The target was a peptidyl-prolyl cis-trans isomerase, an enzyme that speeds rotation about the peptide bond preceding proline.

Target sequence: MKKVFLTTALILASSHLFANTMVDMKTSMGNIEIELFDDKAPVSAKNFENYIKSNFYSGTIFHRVIPGFMVQGGGLDANMIEKATKAPIVNEANNGLKNNRGTLAMARTSNPNSATSQFFINVADNNFLNRSNMDAGYAVFGKVTKGMEIVDKIVNAPTGNYGMHQNVPKQLIKIISVQIKSNK

Starting nanobody (VHH) sequence: EVQLVESGGGLVQPGGSLRLSCAASGFTFSDYRMSWVRQAPGKGLEWIGRINTDGDTLYNPSLESLVTISRDNSKNTLYLQMNSLRAEDTATYYCARDGDEDDSGDSIMAYWGQGTTVTVSS

The predicted pose of the binder on its target:
Amino acid sequence: MKKVFLTTALILASSHLFANTMVDMKTSMGNIEIELFDDKAPVSAKNFENYIKSNFYSGTIFHRVIPGFMVQGGGLDANMIEKATKAPIVNEANNGLKNNRGTLAMARTSNPNSATSQFFINVADNNFLNRSNMDAGYAVFGKVTKGMEIVDKIVNAPTGNYGMHQNVPKQLIKIISVQIKSNK
Amino acid sequence: EVQLVESGGGLVQPGGSLRLSCAASGFTFSDYRMSWVRQAPGKGLEWIGRINTDGDTLYNPSLESLVTISRDNSKNTLYLQMNSLRAEDTATYYCARDGDEDDSGDSIMAYWGQGTTVTVSS
């Protein structure tokens, strides 16, 4: 009688515990520390890192702030002129992350796959921005880990109109620099 | 200049009904999806629903039995009908234009009004 030895090849799936990328953002109103969700939003997180590495965000502004909703920036310079961007990215809003207070998400046009450099920080739980049967959603890719009180100061800055833009801070709120901290 | 002006808010008794209006100007109203959102005191925004350019509607499932959104493109006006109102429906109600201009990254409810306040109280 032939004994069949089933050799079970134990495939050890290497679960690499990657520390999420940490980012320091210096603003004219204070400093913010951000964790990027490299595992759940890899396209959006890498896109944000690439703009950081090219020094794209330095000198951009938070050009749109709405109390009780969000702060938006990273696309316009101090003259309210859009900076040239790289190709748009796919929408990762199906990643299960929610637009809760303190999260960062990619800004975009009505085309779900149109995000480039602009992002927003949720100052409330904005569940209507999440992926659903009703909406393609907005891709969460990070969260504020320090300095949410700075974000709260930014969102409550006095605003007015600037050409076609509504909710523009009357005094410019600049992103001075954005730096990737080491992946500890 | 894009403008949205909500009206029709006020004091209403529980179980009552109210119709809110949103007068739109400064854009071609019939070309845009429109939304209603609300914010109760001390709470985050709650999305109520939207109406497409062809009149099709989608609602927040928790509110679907209580609200009806309609539009009159000849009057550039968006409507929110609310029925069987409850104390928890007390909020400031906003209309918003869902963005469909491809010129910037400002599509997240880029234009919305000042709101109209509804108070449901005896």

The site on the target spanned strand residues Arg64, Ile66, Phe69 and Gln72, helix residues Phe128 and Leu129, and loops bearing Arg108 to Ser110, Met134, Tyr138 and Met164 to Gln166. Numbering ran sequentially along each chain, without an antibody scheme. All structures and effects on binding were computed, and none was measured.

## Round 1: CDR2 and CDR3

The binder received Leu58Pro in CDR2 and Gly99Glu, Asp100Glu and Ser107Thr in CDR3. Leu58 had rested on target Met134, Gly99 and Asp100 had grazed target Ser110, and Ser107 had hydrogen-bonded to target Arg108 and Thr109. The set was predicted to be severely damaging, and the start remained the running best. No reliable complex emerged, so contacts could not identify a cause.

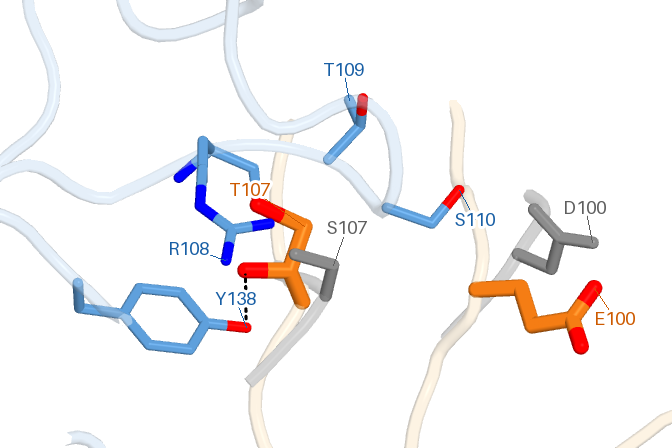
Binder Ser107Thr and Asp100Glu, with old side chains gray, new ones orange, and target Arg108, Thr109 and Ser110 blue. Each close-up shows one of several predicted models, with close polar atoms joined by dashes; some don't hold up in repeat predictions, and the text doesn't count them.

## Round 2: Asp106Tyr

Asp106Tyr replaced a CDR3 residue that had hydrogen-bonded to target His63, Gln72 and His165. It was predicted to be tolerated, without displacing the running best. The tyrosine only brushed target Gln72, Ala107 and Arg108, and binder Ser107 lost contacts too, suggesting that this polar network was dispensable.

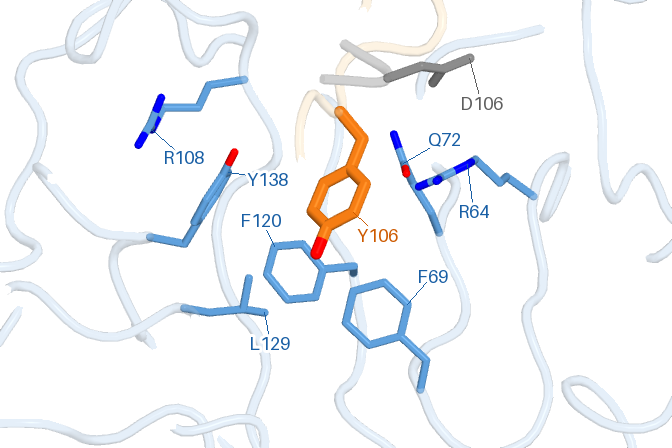
Binder Asp106Tyr with target Arg64, Gln72 and Arg108.

## Round 3: Gly105Met and Asp106Leu

Gly105Met and Asp106Leu altered the same CDR3 aspartate and its neighbour, whose backbone had bonded to target Gln72. The pair scored about level and was not kept. Met105 lay against target His165, while Leu106 met target Thr109 and Gln118 and made a backbone bond to Gln72. New packing perhaps offset the lost polar contacts.

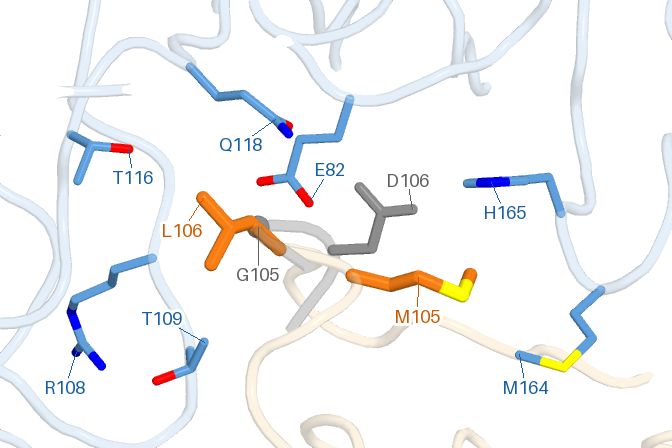
Binder Asp106Leu and Gly105Met with target Thr109, Gln118 and His165.

## Round 4: Ser104Arg

Ser104Arg changed a CDR3 serine that had skimmed target Glu82 and Thr109. The predicted effect was neutral, and the running best stood. The arginine touched target Glu82 and Gln118 only lightly, forming no salt bridge. One appeared between binder Arg33 and target Asp135, without evident net benefit.

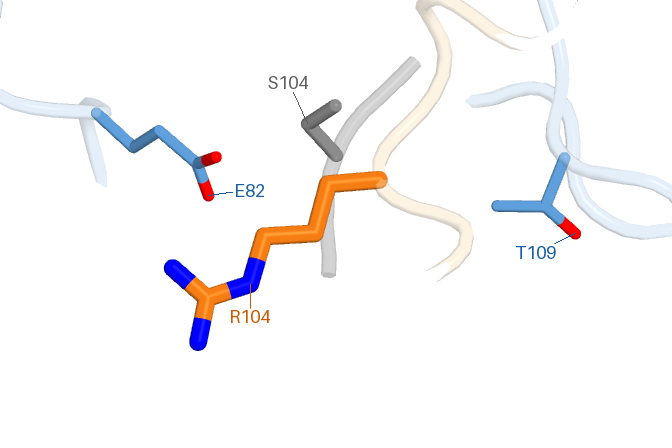
Binder Ser104Arg with target Glu82 and Thr109.

## Round 5: Ile108Tyr

Ile108Tyr replaced a CDR3 side chain nestled among target Phe69, Phe120, Leu129 and Tyr138, its backbone bonded to target Arg64. The variant was inferior by the score and was dropped. It could not be placed confidently, possibly because a larger, hydroxyl-bearing ring suited this hydrophobic pocket poorly.

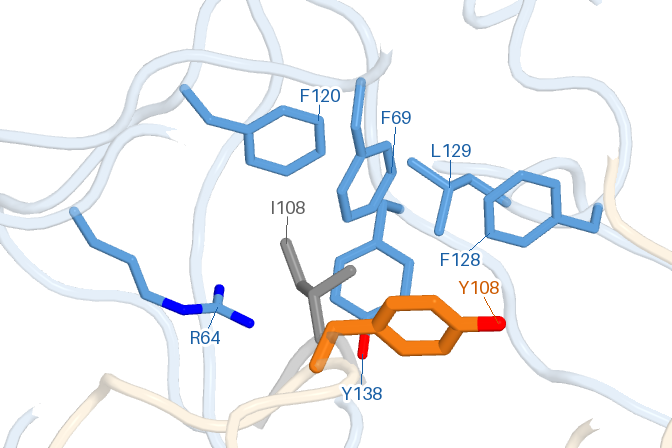
Binder Ile108Tyr with target Phe69, Phe120, Leu129 and Tyr138.

## Round 6: Asp106Ile

Asp106Ile removed the CDR3 carboxylate that had bonded to target His63, Gln72 and His165. The substitution was predicted to be tolerated but was not adopted. Isoleucine leaned on target Phe120 and Tyr138, while binder Ser107 lost some hydrogen bonds. Position 106 apparently accepted quite different chemistries in the starting loop.

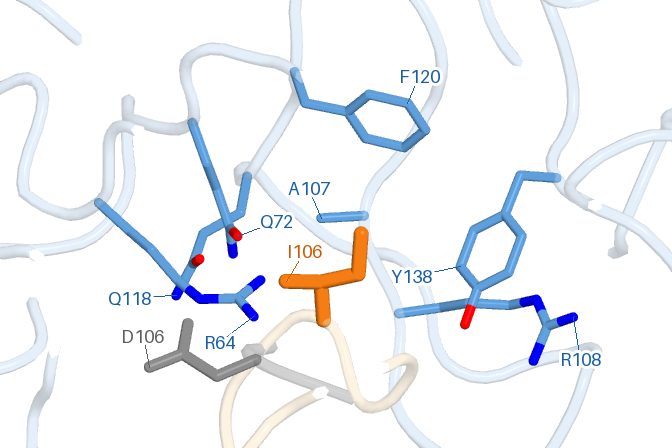
Binder Asp106Ile with target Gln72, Phe120 and Tyr138.

## Round 7: Positions 101, 105, 107 and 109

CDR3 received Glu101Ser, Gly105Leu, Ser107Ala and Met109Pro. Glu101 had lacked a steady partner, Gly105 had bonded to target Gln72, and Ser107 to target Arg108 and Thr109. Met109 had touched target Phe128 and bonded through its backbone to Arg64. Far inferior by the score, the variant was discarded. It had no dependable pose; proline may have distorted the loop, but its effect was not isolated.

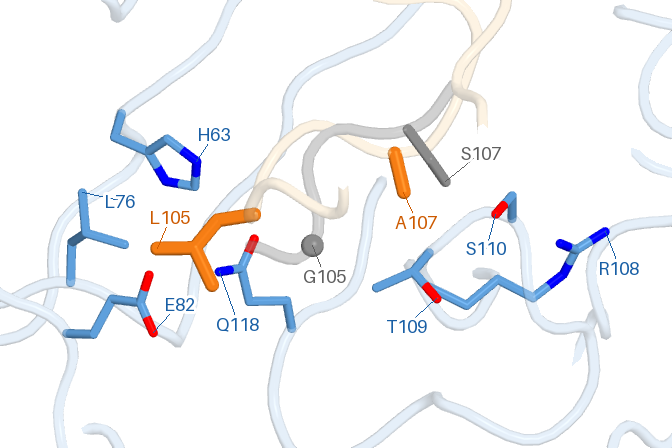
Binder Ser107Ala and Gly105Leu with target Glu82, Arg108 and Thr109.

## Round 8: Positions 105, 106, 107 and 109

Gly105Gln, Asp106Tyr, Ser107Ala and Met109Phe changed CDR3 residues that together had bonded to target His63, Arg64, Gln72, Arg108, Thr109 and His165, with Met109 also resting on target Phe128. The combination was predicted to be advantageous and became the running best.

Gln105 lay against target His165, Tyr106 against target Ala107, Arg108, Thr109 and Gln118, and binder Ala107 against target Arg64. Phe109 kept the backbone bond to target Arg64 and reached both Phe69 and Phe128. Broader aromatic packing plausibly helped, though no single substitution could be credited, and Asp106Tyr alone had been neutral.

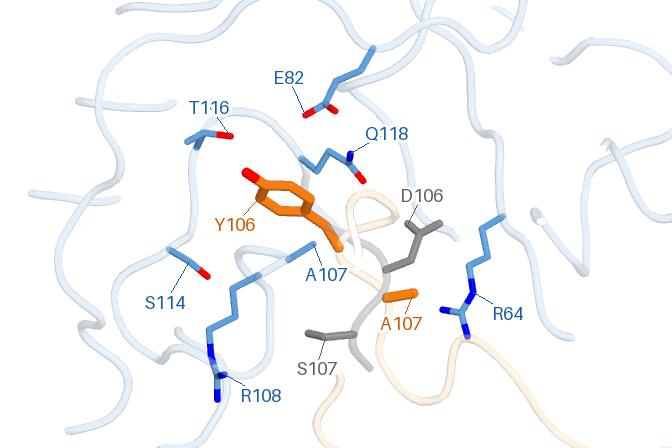
Binder Asp106Tyr and Ser107Ala with target Arg64, Ala107, Arg108 and Gln118.

## Round 9: Positions 58, 100, 101 and 105

The binder received Leu58Tyr, Asp100Asn, Glu101Asn and Gln105Ile. Leu58 had contacted target Met134, Asp100 had grazed target Thr109 and Ser110, Glu101 had bonded to that serine, and Gln105 had engaged target Gln72 and His165. The score hardly moved, and nothing was retained. Tyr58 stayed on target Met134, the Asn100 backbone bonded to target Ser110 as Asn101 loosened, and Ile105 met target Met164. This looked like an even exchange.

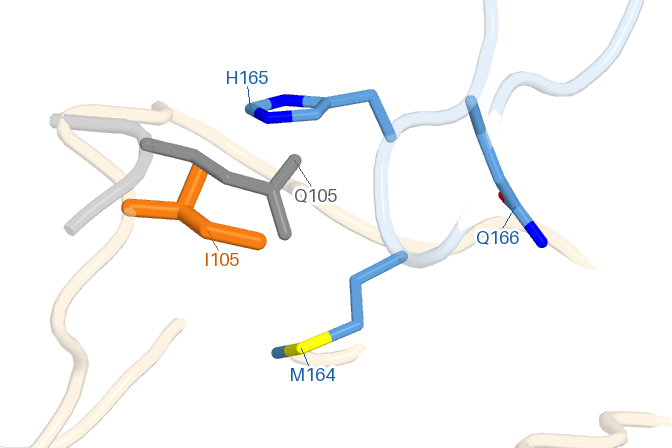
Binder Gln105Ile with target Met164, His165 and Gln166.

## Round 10: Phe29Ile and Leu58Tyr

Phe29Ile changed a CDR1 residue without lasting target contact, and Leu58Tyr the CDR2 residue on target Met134. The pair was superior by the score and was carried forward. Ile29 remained out of contact and Tyr58 kept the same partner, while binder Ser104 gained a hydrogen bond to target Glu82 and other CDR3 contacts came and went. These shifts did not clearly explain the gain, and neither substitution was tested alone.

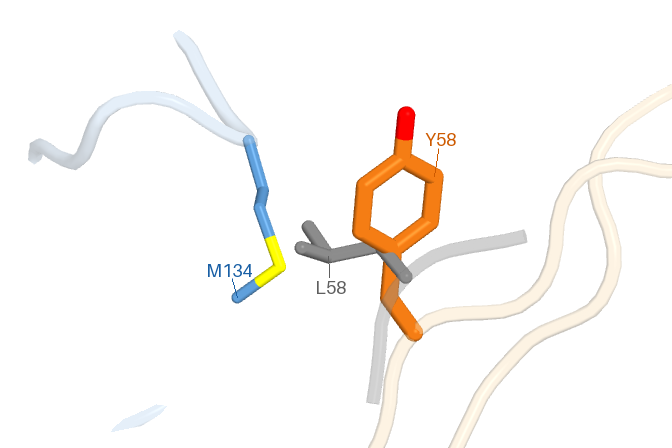
Binder Leu58Tyr with target Met134.

## Round 11: Positions 58, 99, 101 and 105

Binder substitutions Tyr58Asn, Gly99Asp, Glu101Ser and Gln105Glu came together. Tyr58 had rested on target Met134, Gly99 had brushed target Ser110, and Glu101 had contacted target Ser110 and Asn111. Gln105 had engaged target Gln72, Ala107, Arg108, Ser114 and Gln118. The set was predicted to be damaging and was set aside. Asn58 still met target Met134, but Ser101 disengaged and Glu105 kept only glancing contacts, suggesting a looser CDR3 fit.

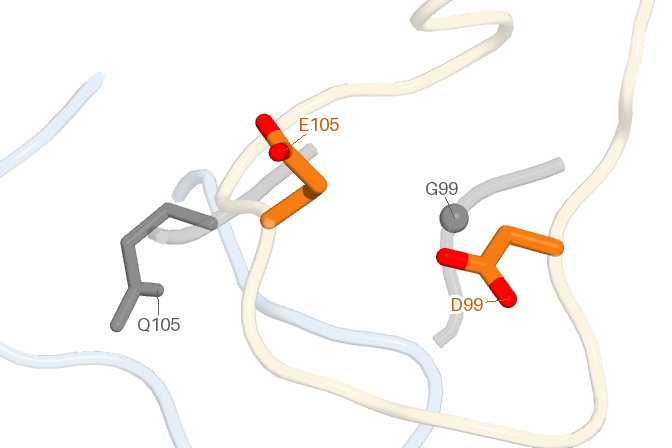
Binder Gln105Glu and Gly99Asp, with the old binder laid onto the new pose and no target residue near enough to draw.

## Round 12: Positions 100, 105, 107 and 111

CDR3 took Asp100Thr, Gln105Asn, Ala107Gln and Tyr111Leu. Asp100 had skimmed target Thr109 and Ser110, Gln105 and binder Ala107 had both bonded to the target Arg108 backbone, and Tyr111 had lain on target Gln166. The result was far inferior by the score, leaving the running best unchanged. Gln107 met target Arg64 but lacked the backbone pairing, and the other new residues made little or no contact. Position 107 may have needed a small side chain, though the effects were inseparable.

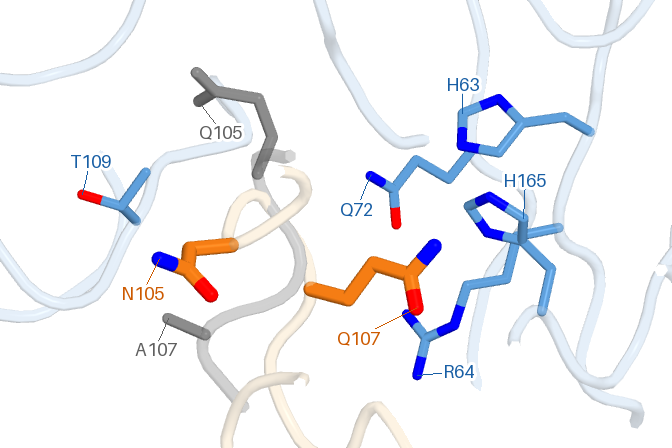
Binder Gln105Asn and Ala107Gln with target Arg64, Gln72 and Thr109, the old binder laid onto the new pose.

## Round 13: Asn52Asp

Asn52Asp added negative charge at a CDR2 position with no steady target partner. It was predicted to be advantageous and joined the running best. Asp52 made no steady contact either, but binder Gln39 bonded to the target Pro67 backbone, binder Asp103 reached target Met164, and binder Glu101 moved from target Asn111 to Thr109. The benefit was presumably indirect, and its mechanism remained unclear.

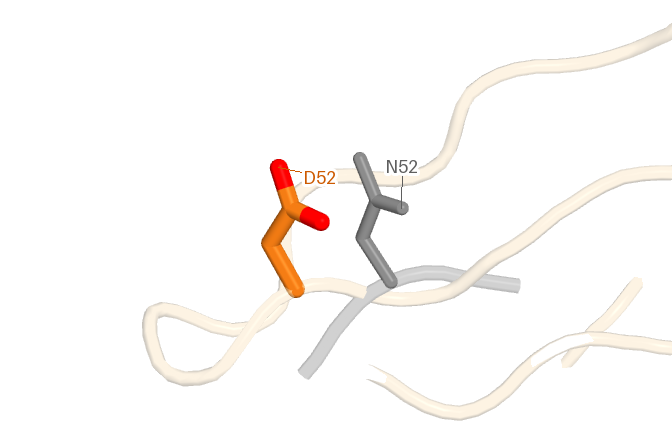
Binder Asn52Asp, with no target residue close enough to draw.

## Round 14: Phe109Asp

Phe109Asp replaced the CDR3 ring that had lain against target Phe69 and Phe128, its backbone bonded to target Arg64. This single substitution was predicted to be severely damaging and was rejected. No trustworthy pose was obtained. A short, charged side chain probably both forfeited the aromatic packing and was costly to strip of water.

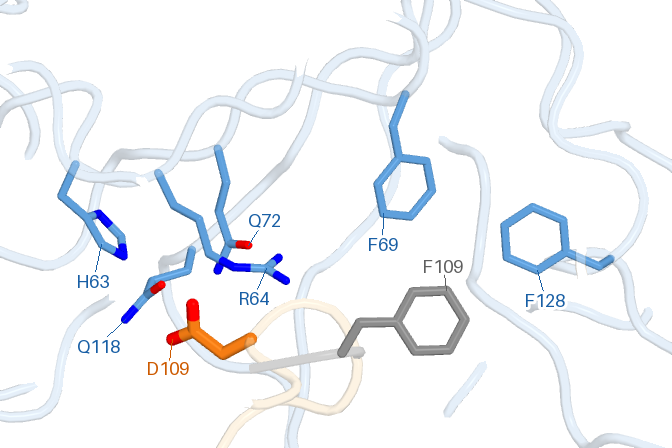
Binder Phe109Asp laid onto the earlier design's pose, with target Arg64, Phe69 and Phe128.

## Round 15: Positions 59, 98, 109 and 110

The binder took Tyr59Leu, Asp98Asn, Phe109Trp and Ala110Leu. Tyr59 had grazed target Met134, Asp98 had lacked stable contact, Phe109 had rested on target Phe69 and Phe128, and Ala110 had brushed target Arg64 and Gln166. By the score the variant was far inferior, and it was not kept. Trp109 preserved the phenylalanine's contacts, while binder Glu101 and Asp103 lost their packing. Extra bulk may have shifted the loop, but the contacts explained so large a drop poorly.

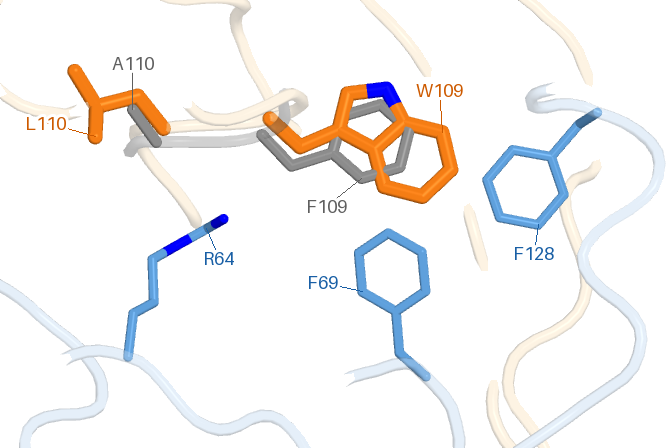
Binder Phe109Trp and Ala110Leu with target Arg64, Phe69 and Phe128.

## Round 16: Positions 33, 58, 99 and 106

Arg33Leu, Tyr58Asp, Gly99Ser and Tyr106Leu spanned all three CDRs. Arg33 had skimmed target Met134 and Asp135, Tyr58 had leaned on that methionine, and Gly99 had paired backbones with target Ser110. Tyr106 had covered target Arg108, Thr109 and Gln118, with a backbone bond to Gln72. The set was predicted to be damaging, so the running best held. Asp58 and Ser99 kept their partners, but Leu106 made only faint contact. That loss may have mattered here, although leucine had been tolerated in round 3's different loop.

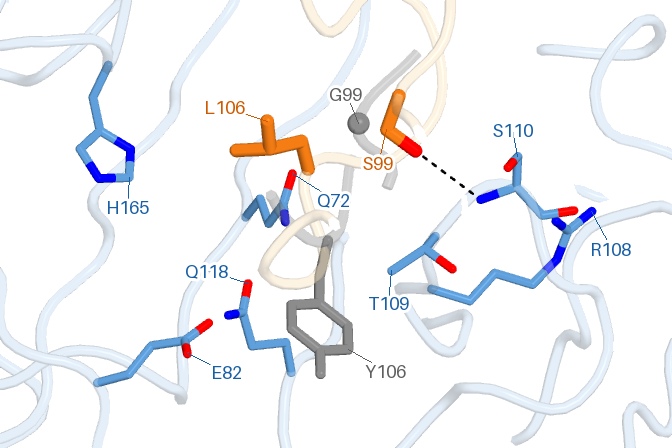
Binder Tyr106Leu and Gly99Ser with target Gln72, Arg108, Thr109 and Ser110.

## Round 17: Positions 98, 100, 105 and 108

Asp98Trp, Asp100Ser, Gln105Leu and Ile108Tyr were combined in CDR3. Asp98 and Asp100 had made little or no contact, Gln105 had bonded to target His165, and Ile108 had sat among target Phe69, Leu129 and Tyr138. The design was far inferior by the score and was dropped. Tyr108 touched target Phe128, Leu129 and Tyr138 but lost Phe69 and the backbone bond to Arg64. Together with round 5, this suggested a poor pocket fit, though the other substitutions could have contributed.

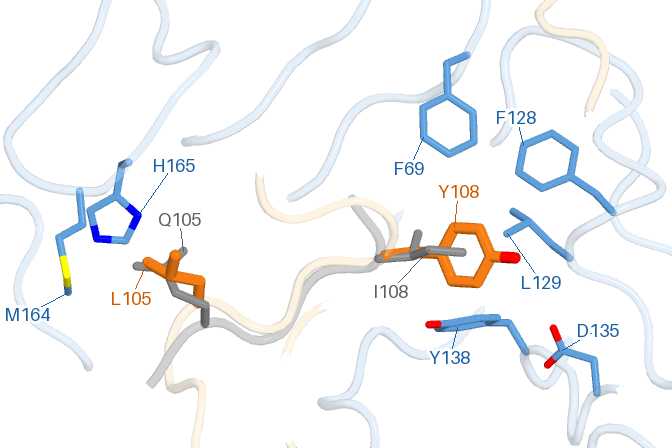
Binder Ile108Tyr and Gln105Leu with target Phe69, Phe128, Leu129, Tyr138 and His165.

## Round 18: Positions 98, 105, 106 and 109

CDR3 received Asp98Leu, Gln105Thr, Tyr106Asn and Phe109Glu. Asp98 had lacked a regular partner, Gln105 had bonded to target His165, Tyr106 had engaged target Gln72, Arg108, Thr109 and Gln118, and Phe109 had met target Phe69 and Phe128. The set was predicted to be highly damaging and was not adopted. Its placement was uncertain, but an acid at binder position 109 was a likely contributor, as in round 14.

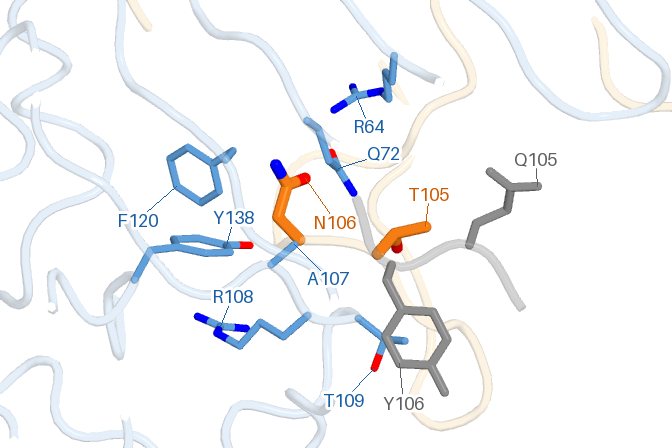
Binder Tyr106Asn and Gln105Thr laid onto the earlier design's pose, with target Gln72, Arg108 and Thr109.

## The overall best and what the predictions favored

The overall best was the round 13 design, far superior to the start by the score and with a confidently modelled interface. It carried Phe29Ile, Asn52Asp, Leu58Tyr, Gly105Gln, Asp106Tyr, Ser107Ala and Met109Phe.

Final sequence: EVQLVESGGGLVQPGGSLRLSCAASGFTISDYRMSWVRQAPGKGLEWIGRIDTDGDTYYNPSLESLVTISRDNSKNTLYLQMNSLRAEDTATYYCARDGDEDDSQYAIFAYWGQGTTVTVSS

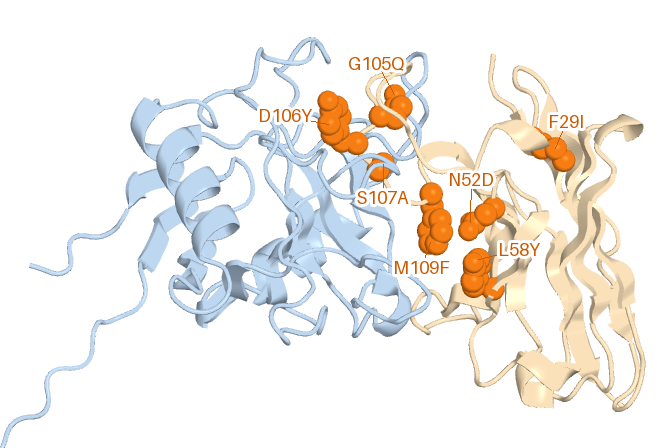
The whole final complex, with the target pale blue, the binder pale orange, and side chains differing from the start as orange spheres.

The predictions favored an interface carried by binder positions 105 to 109. Its core was a branched aliphatic Ile108 against target Phe69, Leu129 and Tyr138 and an aromatic Phe109 against target Phe69 and Phe128, both with backbone bonds to target Arg64. Beside them, the favored binder combination was a neutral, polar Gln105, a broad Tyr106 ring and a small Ala107 paired with the target Arg108 backbone. Outside CDR3, the predictions preferred binder Asp52 and the pairing of Ile29 with Tyr58, though only Tyr58 steadily touched the target.

The clearest things to avoid in the binder were an acid at 109 and tyrosine at 108, each predicted to be damaging alone. Proline or tryptophan at 109, larger residues at 107 and replacement of an established Tyr106 were disfavored only alongside other substitutions, and so stood as weaker warnings.